# A minibinder on a DUF306 domain

The starting design is a 64-residue minibinder that lays a short strand alongside a strand of its target, a DUF306 domain-containing protein from Fibrisoma. Every structure and binding outcome here is computed, with nothing measured.

Target: MIRIVTMIALALTFLACEPKQEEAVPAYIDKLTGEWQLVDPSSPYVVTLRIGERIPSGYALSGSAPVNTYLGTVADPGLIFTSEKFPFLVRDLANTEIAGPAEAMQVEQSYFVNLRAAYRYELTNQNRLRLYYRAAPEGVYVYERK

Starting design: QPVSKESVERLKKLLEQMVEEHNEEYPDIPLRVDPSDDSDNEYSYLSLISMIKLFMQEVKEKQQ

Predicted structure:
């Protein structure tokens, strides 16, 4: 009797912890301008992403991976045919190829593969960016504004 | 607004030349360029060329 009541009370506690649903703020890609630092997944490396000014093919993209720097473009949403409300499409990417420690290079290679597979984003409270990618496996990068 | 194939090809060759020249002069900081699968877009190449020129200027300043 007492043990059954205890289990029910614990279950009710979990049911009372409903996730809060905040209405997503509509965010155009120009709201992403500035510098961002990757915070999830966590790692010992500083990984950054900068969205720059509008350029002919969309927006400038740059940053630091664990070892190398990178630069490229994010497509203008108005020039792509997509059902995503907030699309994020890396069109072109260039990076330096300086050699580094094997662990750092593996994290970097995964970062570039996943970044090129990005397809949408979410911006919360203007300081947290979630970048969704369809690689193998699928996942999410979470950045905080610097 | 259709973009001529000749214009895209010229920009592609220019980009390849810029990267090759950079990699010969600065073999310790080589560049790799991966255009998108549908890089028939003149604006994509122009934008990439512009950003790579800025990067190369930064490398030149740091090496001298």
């Amino acid at each position: 009797m007492i043990r059954i009541v205890t289990m029910i009370a614990l279950a009710l506690t979990f049911l009372a912890c409903e996730p809060k649903q905040e209405e997503a703020v509509p965010a155009y890609i120009d709201k992403l301008t500035g510098e961002w630092q990757l915070v999830d997944p966590s790692s010992p490396y500083v990984v950054t992403l900068r969205i720059g000014e509008r350029i002919p093919s969309g927006y400038a993209l740059s940053g630091s991976a664990p070892v190398n720097t990178y630069l490229g473009t994010v497509a203008d949403p108005g020039l792509i045919f997509t059902s995503e409300k907030f699309p994020f499409l890396v069109r072109d990417l260039a990076n330096t190829e300086i050699a580094g420690p094997a662990e750092a290079m593996q994290v970097e290679q995964s970062y570039f593969v996943n970044l090129r597979a990005a397809y949408r984003y979410e911006l919360t409270n203007q300081n947290r960016l979630r970048l969704y990618y369809r690689a193998a496996p699928e996942g999410v990068y979470v950045y905080e504004r610097k | 607004q259709p973009v001529s194939k000749e214009s895209v090809e010229r920009l592609k060759k220019l980009l390849e030349q810029m990267v090759e020249e950079h990699n010969e002069e600065y073999p310790d900081i080589p560049l790799r360029v991966d255009p998108s699968d549908d890089s028939d877009n003149e604006y994509s190449y122009l934008s990439l060329i512009s950003m790579i020129k800025l990067f190369m200027q930064e490398v030149k300043e740091k090496q001298q």

Binder Pro30, Arg32 and Asp34 form backbone hydrogen bonds with target Glu97, Asn95 and Leu93. The binder's following loop meets target Arg91 and Asp92, and its second helix rests Met51 and Phe55 against target Leu71. Each mutant is built from and compared with the incumbent, the best design so far. All changes are in the binder.

## The second helix and the paired strand

Problem: What do Tyr43Ala and Gln57Lys, both in the second helix, do to the starting design?

Solution: Predicted binding is reduced, and no reliable pose emerges. Tyr43 had leaned on target Pro56, while Gln57 had no lasting contact. Losing the ring may matter, but the changes cannot be separated.

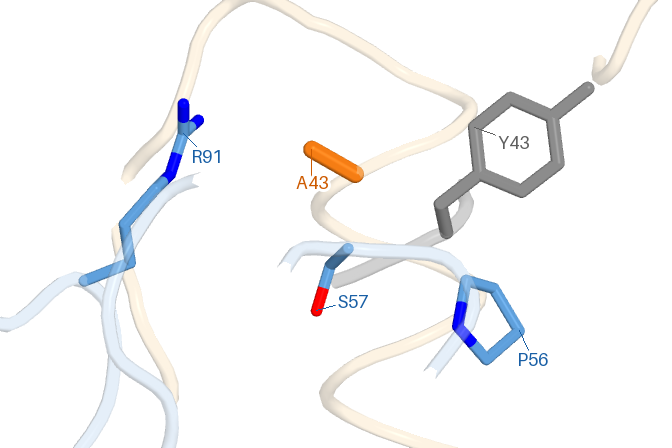
Tyr43Ala, overlaid on the earlier pose, with the old side chain gray, the new one orange and target Pro56, Ser57 and Arg91 blue. Only one of the repeated predictions is pictured each time, with dashes for its possible hydrogen bonds; the text counts only contacts that most of the models share.

Problem: How does Leu31Phe in the strand fare with Phe55Tyr in the second helix?

Solution: Predicted binding is improved, making this mutant the incumbent. Phe31 packs against target Thr96, which leucine only grazed. Tyr55 keeps the contact with target Leu71 and adds hydrogen bonds to Thr69 and the backbones of Thr69, Tyr70 and Thr96, plausibly through its hydroxyl. Either change could be responsible.

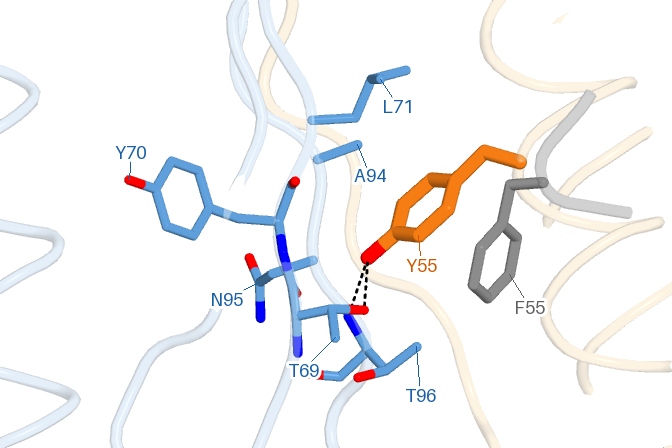
Phe55Tyr beside target Thr69, Tyr70, Leu71 and Thr96.

Problem: What follows from Leu48Tyr and Glu61Asp in the second helix?

Solution: Predicted binding is weaker. Leu48 had rested on target Asp92, but tyrosine finds no stable partner, and position 61 has none either way. The binder shifts and its Met51 loses target Ile55 and Thr73, suggesting that the ring fits poorly.

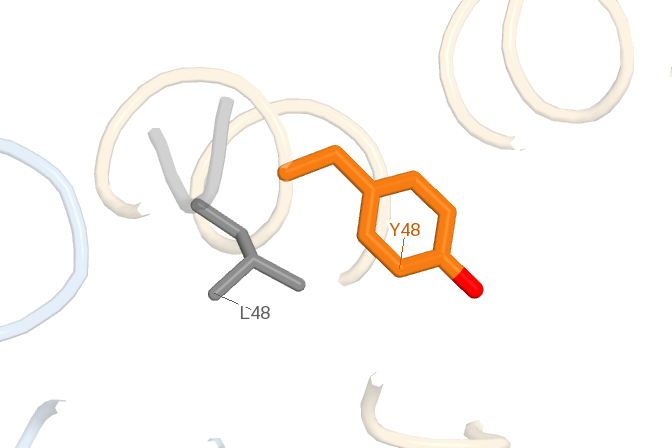
Leu48Tyr, with the old binder overlaid on the new pose and no target residue near enough to draw.

Problem: What does Phe31Thr alone do in the strand?

Solution: It greatly reduces predicted binding. Phenylalanine's packing on target Thr96 gives way to an uncertain pose. Threonine suits strands in general, but is probably too short or polar here.

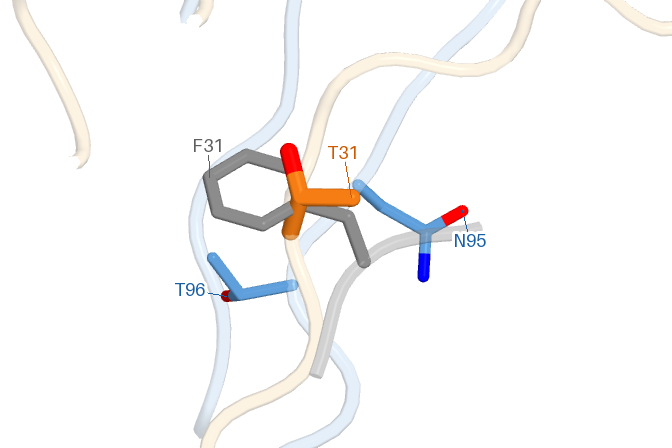
Phe31Thr, overlaid on the earlier pose, near target Asn95 and Thr96.

Problem: How do Pro30Ala, just before the strand, and Tyr55Trp compare with the incumbent?

Solution: The pair weakens predicted binding. Ala30 keeps the backbone bond to target Glu97 but loses proline's packing there. Trp55 covers target Tyr70, Leu71 and Ala94 through Thr96 without tyrosine's hydrogen bonds. Either loss could explain the result.

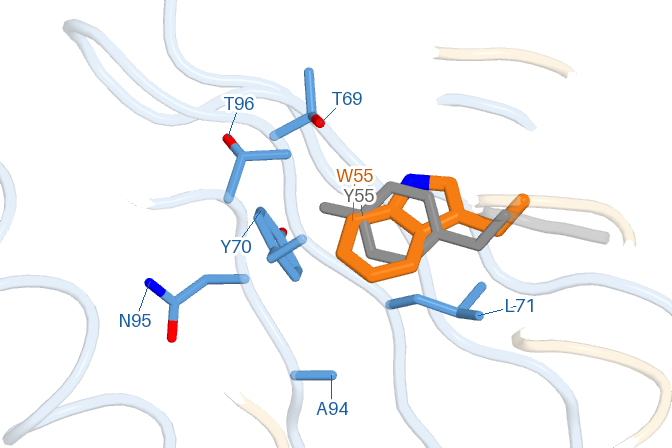
Tyr55Trp among target Tyr70, Leu71, Ala94 and Thr96.

Problem: What happens with Val33Thr in the strand plus Tyr55Phe?

Solution: Predicted binding is much weaker, with no dependable pose. One change puts a hydroxyl where valine touched target Ala94, and the other removes the hydroxyl near target Thr69. The starting design docks with Phe55, which casts some suspicion on Thr33.

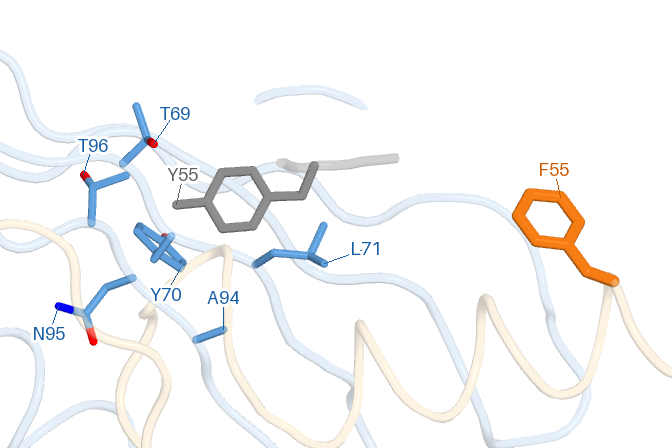
Tyr55Phe, overlaid on the earlier pose, near target Thr69, Leu71 and Thr96.

Problem: And with Phe31Leu plus Tyr55Ser?

Solution: Predicted binding is sharply reduced, and the binder cannot be placed with confidence. Serine is too short to replace a ring that spanned target Thr69, Leu71 and Ala94. It is the likelier cause, since the starting design docks with Leu31.

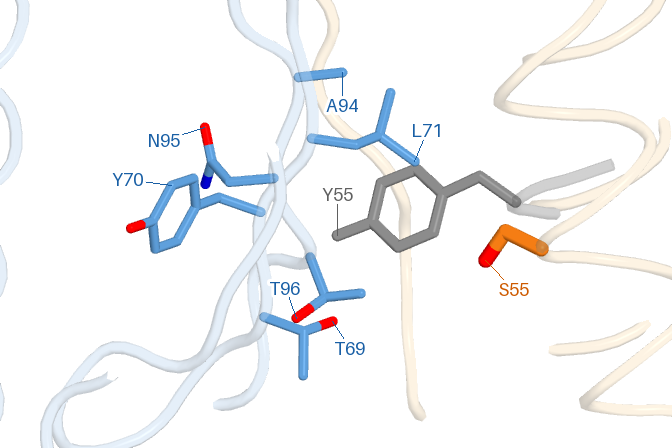
Tyr55Ser near target Thr69, Leu71 and Ala94.

## Around target Arg116, Pro56 and Asp92

Problem: What comes of Arg32Leu in the strand with Tyr43Asp in the second helix?

Solution: Predicted binding is reduced. Leu32 keeps the backbone bond to target Asn95 and the packing on Glu97, while removing a positive charge near target Arg116. Asp43 gives up only a glancing touch on target Pro56. These contacts do not explain the decline.

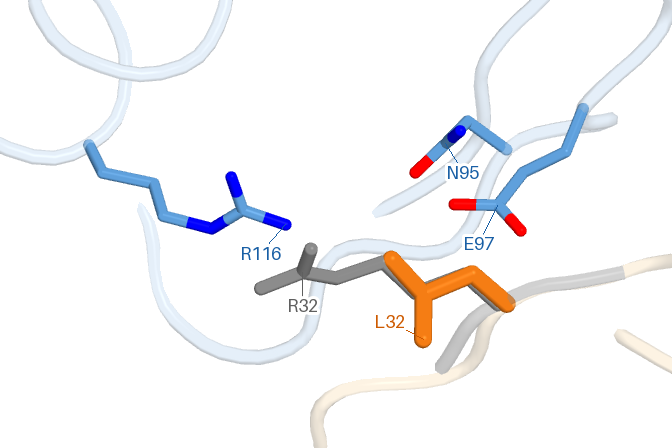
Arg32Leu beside target Asn95, Glu97 and Arg116.

Problem: How does Tyr43Leu fare alone?

Solution: Predicted binding becomes far weaker. Instead of brushing target Pro56, the side chain packs on Leu79 and Arg91 in a shifted pose. Binder Leu48 loses target Asp92, and binder Tyr55 loses its bond to the target's Thr69 backbone. The new contacts apparently cost more than they supply.

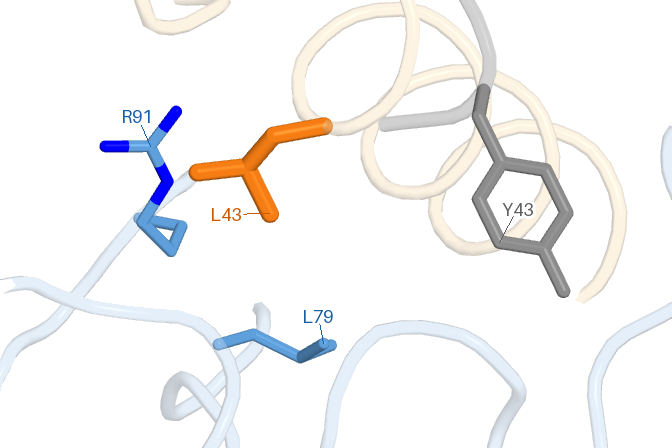
Tyr43Leu near target Leu79 and Arg91, with the old binder overlaid on the new pose.

Problem: What is the effect of Arg32Trp with Ser36Asn, in the loop after the strand?

Solution: A large reduction in predicted binding follows, leaving no trustworthy pose. Arg32 had lain against target Glu97, and Ser36 had touched target Arg91 and hydrogen-bonded through its backbone to Asp92. Either bulkier replacement might disturb this stretch.

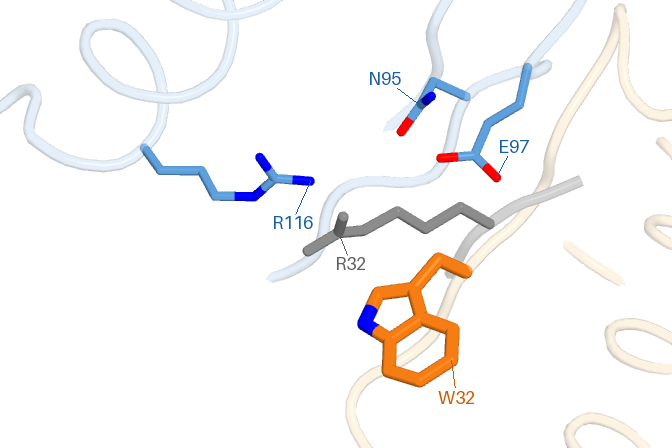
Arg32Trp, overlaid on the earlier pose, near target Asn95, Glu97 and Arg116.

Problem: What does Tyr43Asp do by itself?

Solution: Predicted binding is stronger, and the change is kept. Like tyrosine, Asp43 only skims target Pro56. Binder Asp38 regains a salt bridge to target Arg91, though weaker mutants also have it, so the cause is unclear. The result points to Arg32Leu as the liability in the earlier pair.

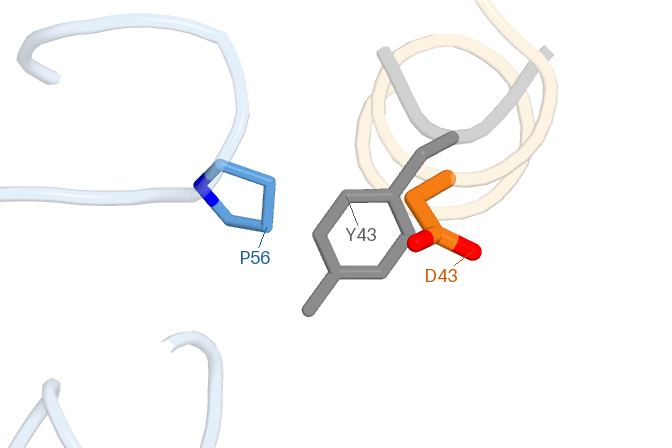
Tyr43Asp beside target Pro56.

Problem: How does Ser36Asp in the loop affect the new incumbent?

Solution: Predicted binding is greatly reduced, and the pose becomes uncertain. Serine sat against target Arg91 and Asp92, where a larger side chain may not fit, consistent with the Ser36Asn mutant. Repulsion from Asp92 could add to the cost.

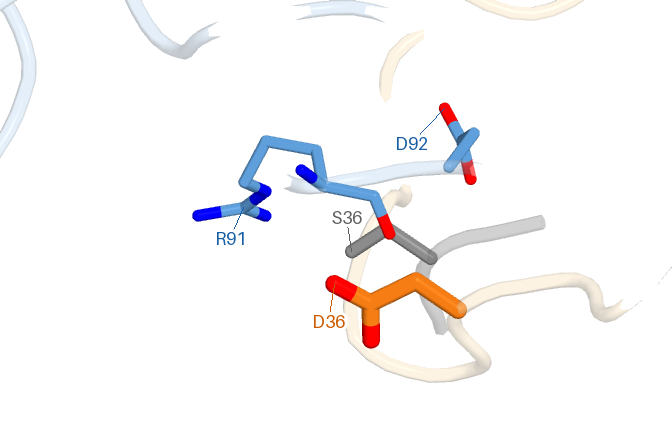
Ser36Asp near target Arg91 and Asp92.

Problem: What about Phe31Leu together with Pro35Met in the loop?

Solution: Together they improve predicted binding, and both carry forward. Leu31 packs on target Asn95 as well as Thr96, and Met35 settles against target Asp92, which proline hardly reached. Binder Ser39 and Ser47 gain hydrogen bonds to target Asp92 and the Ser57 backbone. Removing proline may let the loop adjust, though neither change is isolated.

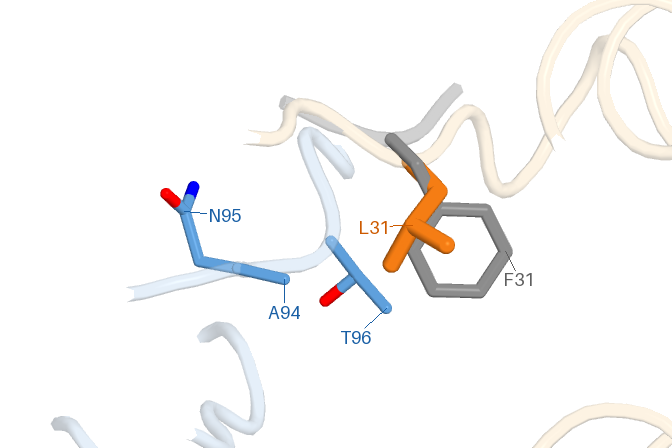
Phe31Leu beside target Ala94, Asn95 and Thr96.

## The binder's helices

Problem: What results from Leu14Glu in the first helix and Ser44Gly in the second?

Solution: Predicted binding is far weaker. Position 14 has no regular target contact before or after, and position 44 loses only faint touches on target Arg91 and Asp92. The damage may lie in the binder's fold, since glycine destabilizes helices and glutamate replaces leucine's packing poorly.

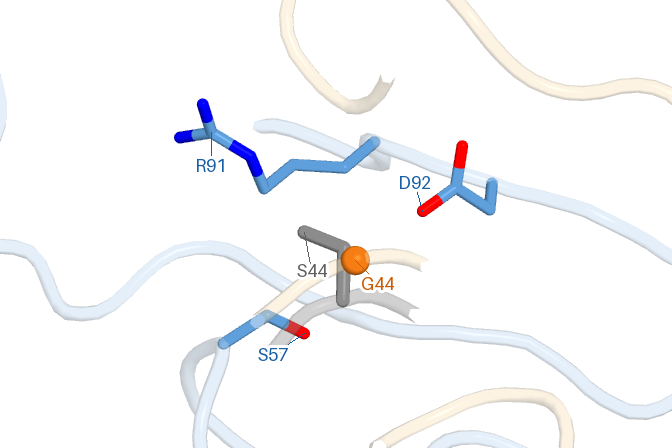
Ser44Gly near target Ser57, Arg91 and Asp92.

Problem: How do Met51Leu and Tyr55Phe fare in the second helix?

Solution: The mutant has stronger predicted binding and becomes the incumbent. Leu51 keeps target Leu71 and Gly72 but leaves Ala60. Tyr55 was no longer making its hydrogen bonds, and phenylalanine preserves its packing on target Leu71 and Thr96. Shedding an idle hydroxyl may help, as may leucine's lower flexibility.

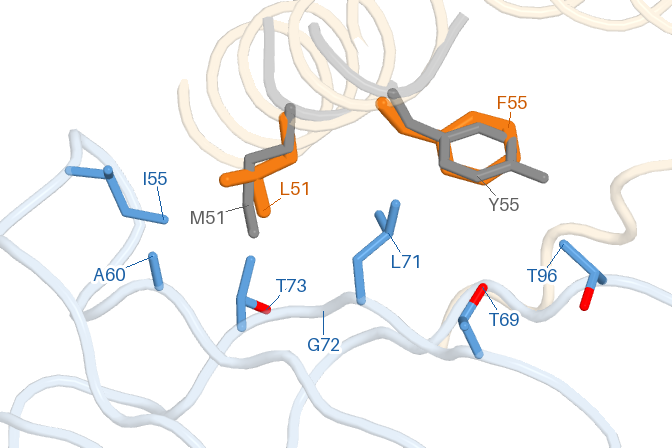
Met51Leu and Tyr55Phe near target Ala60, Leu71, Gly72 and Thr96.

Problem: What do Asp37Pro in the loop and Leu54Lys in the second helix do?

Solution: Predicted binding is essentially unchanged, so the incumbent stays. Neither position holds a target contact before or after, which probably explains the tolerance.

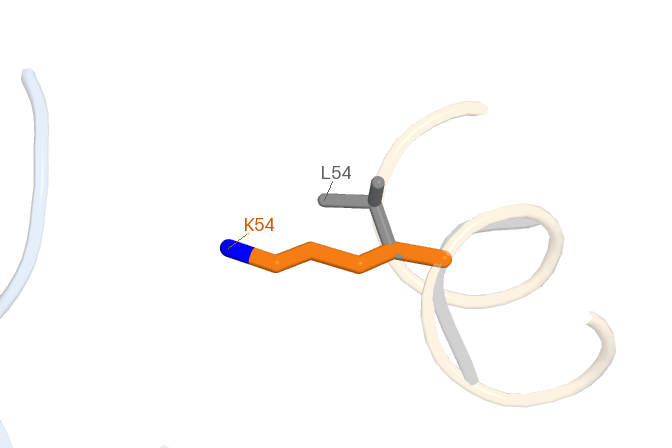
Leu54Lys, with no target residue near enough to draw.

## What this target wants

The best design carries Pro35Met, Tyr43Asp and Met51Leu, with Leu31 and Phe55 restored. Its predicted binding is much stronger than the starting design's, and its interface is modelled with confidence.

Final design: QPVSKESVERLKKLLEQMVEEHNEEYPDIPLRVDMSDDSDNEDSYLSLISLIKLFMQEVKEKQQ

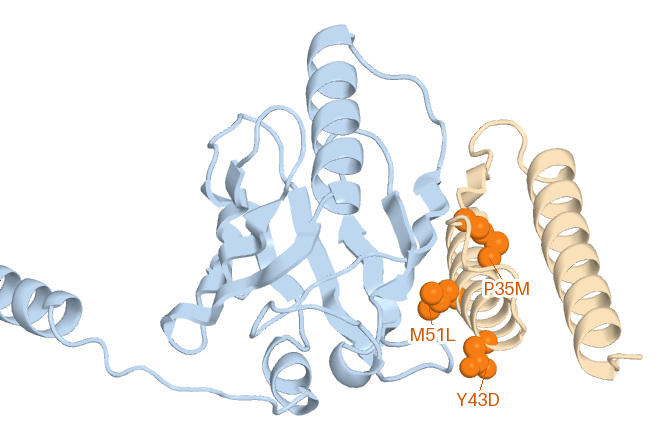
The whole final complex, with the target pale blue, the binder pale orange and side chains that differ from the start as orange spheres.

The predictions favor a binder whose Pro30, Arg32 and Asp34 pair with the target's strand, with leucine or phenylalanine at 31 and valine at 33. Binder Asp34 and Asp38 supply negative charges for target Arg116 and Arg91, while Met35, a small Ser36, Ser39 and Leu48 gather around target Asp92. On the second helix, the predictions favor Asp43 and Ser47 near target Pro56 and Ser57, and Leu51 with phenylalanine or tyrosine at 55 over target Leu71.

They argue against Thr31, Asp36 and Leu43 in the binder and, less directly, against replacing Arg32, putting serine at 55 or risking the stability of its helices.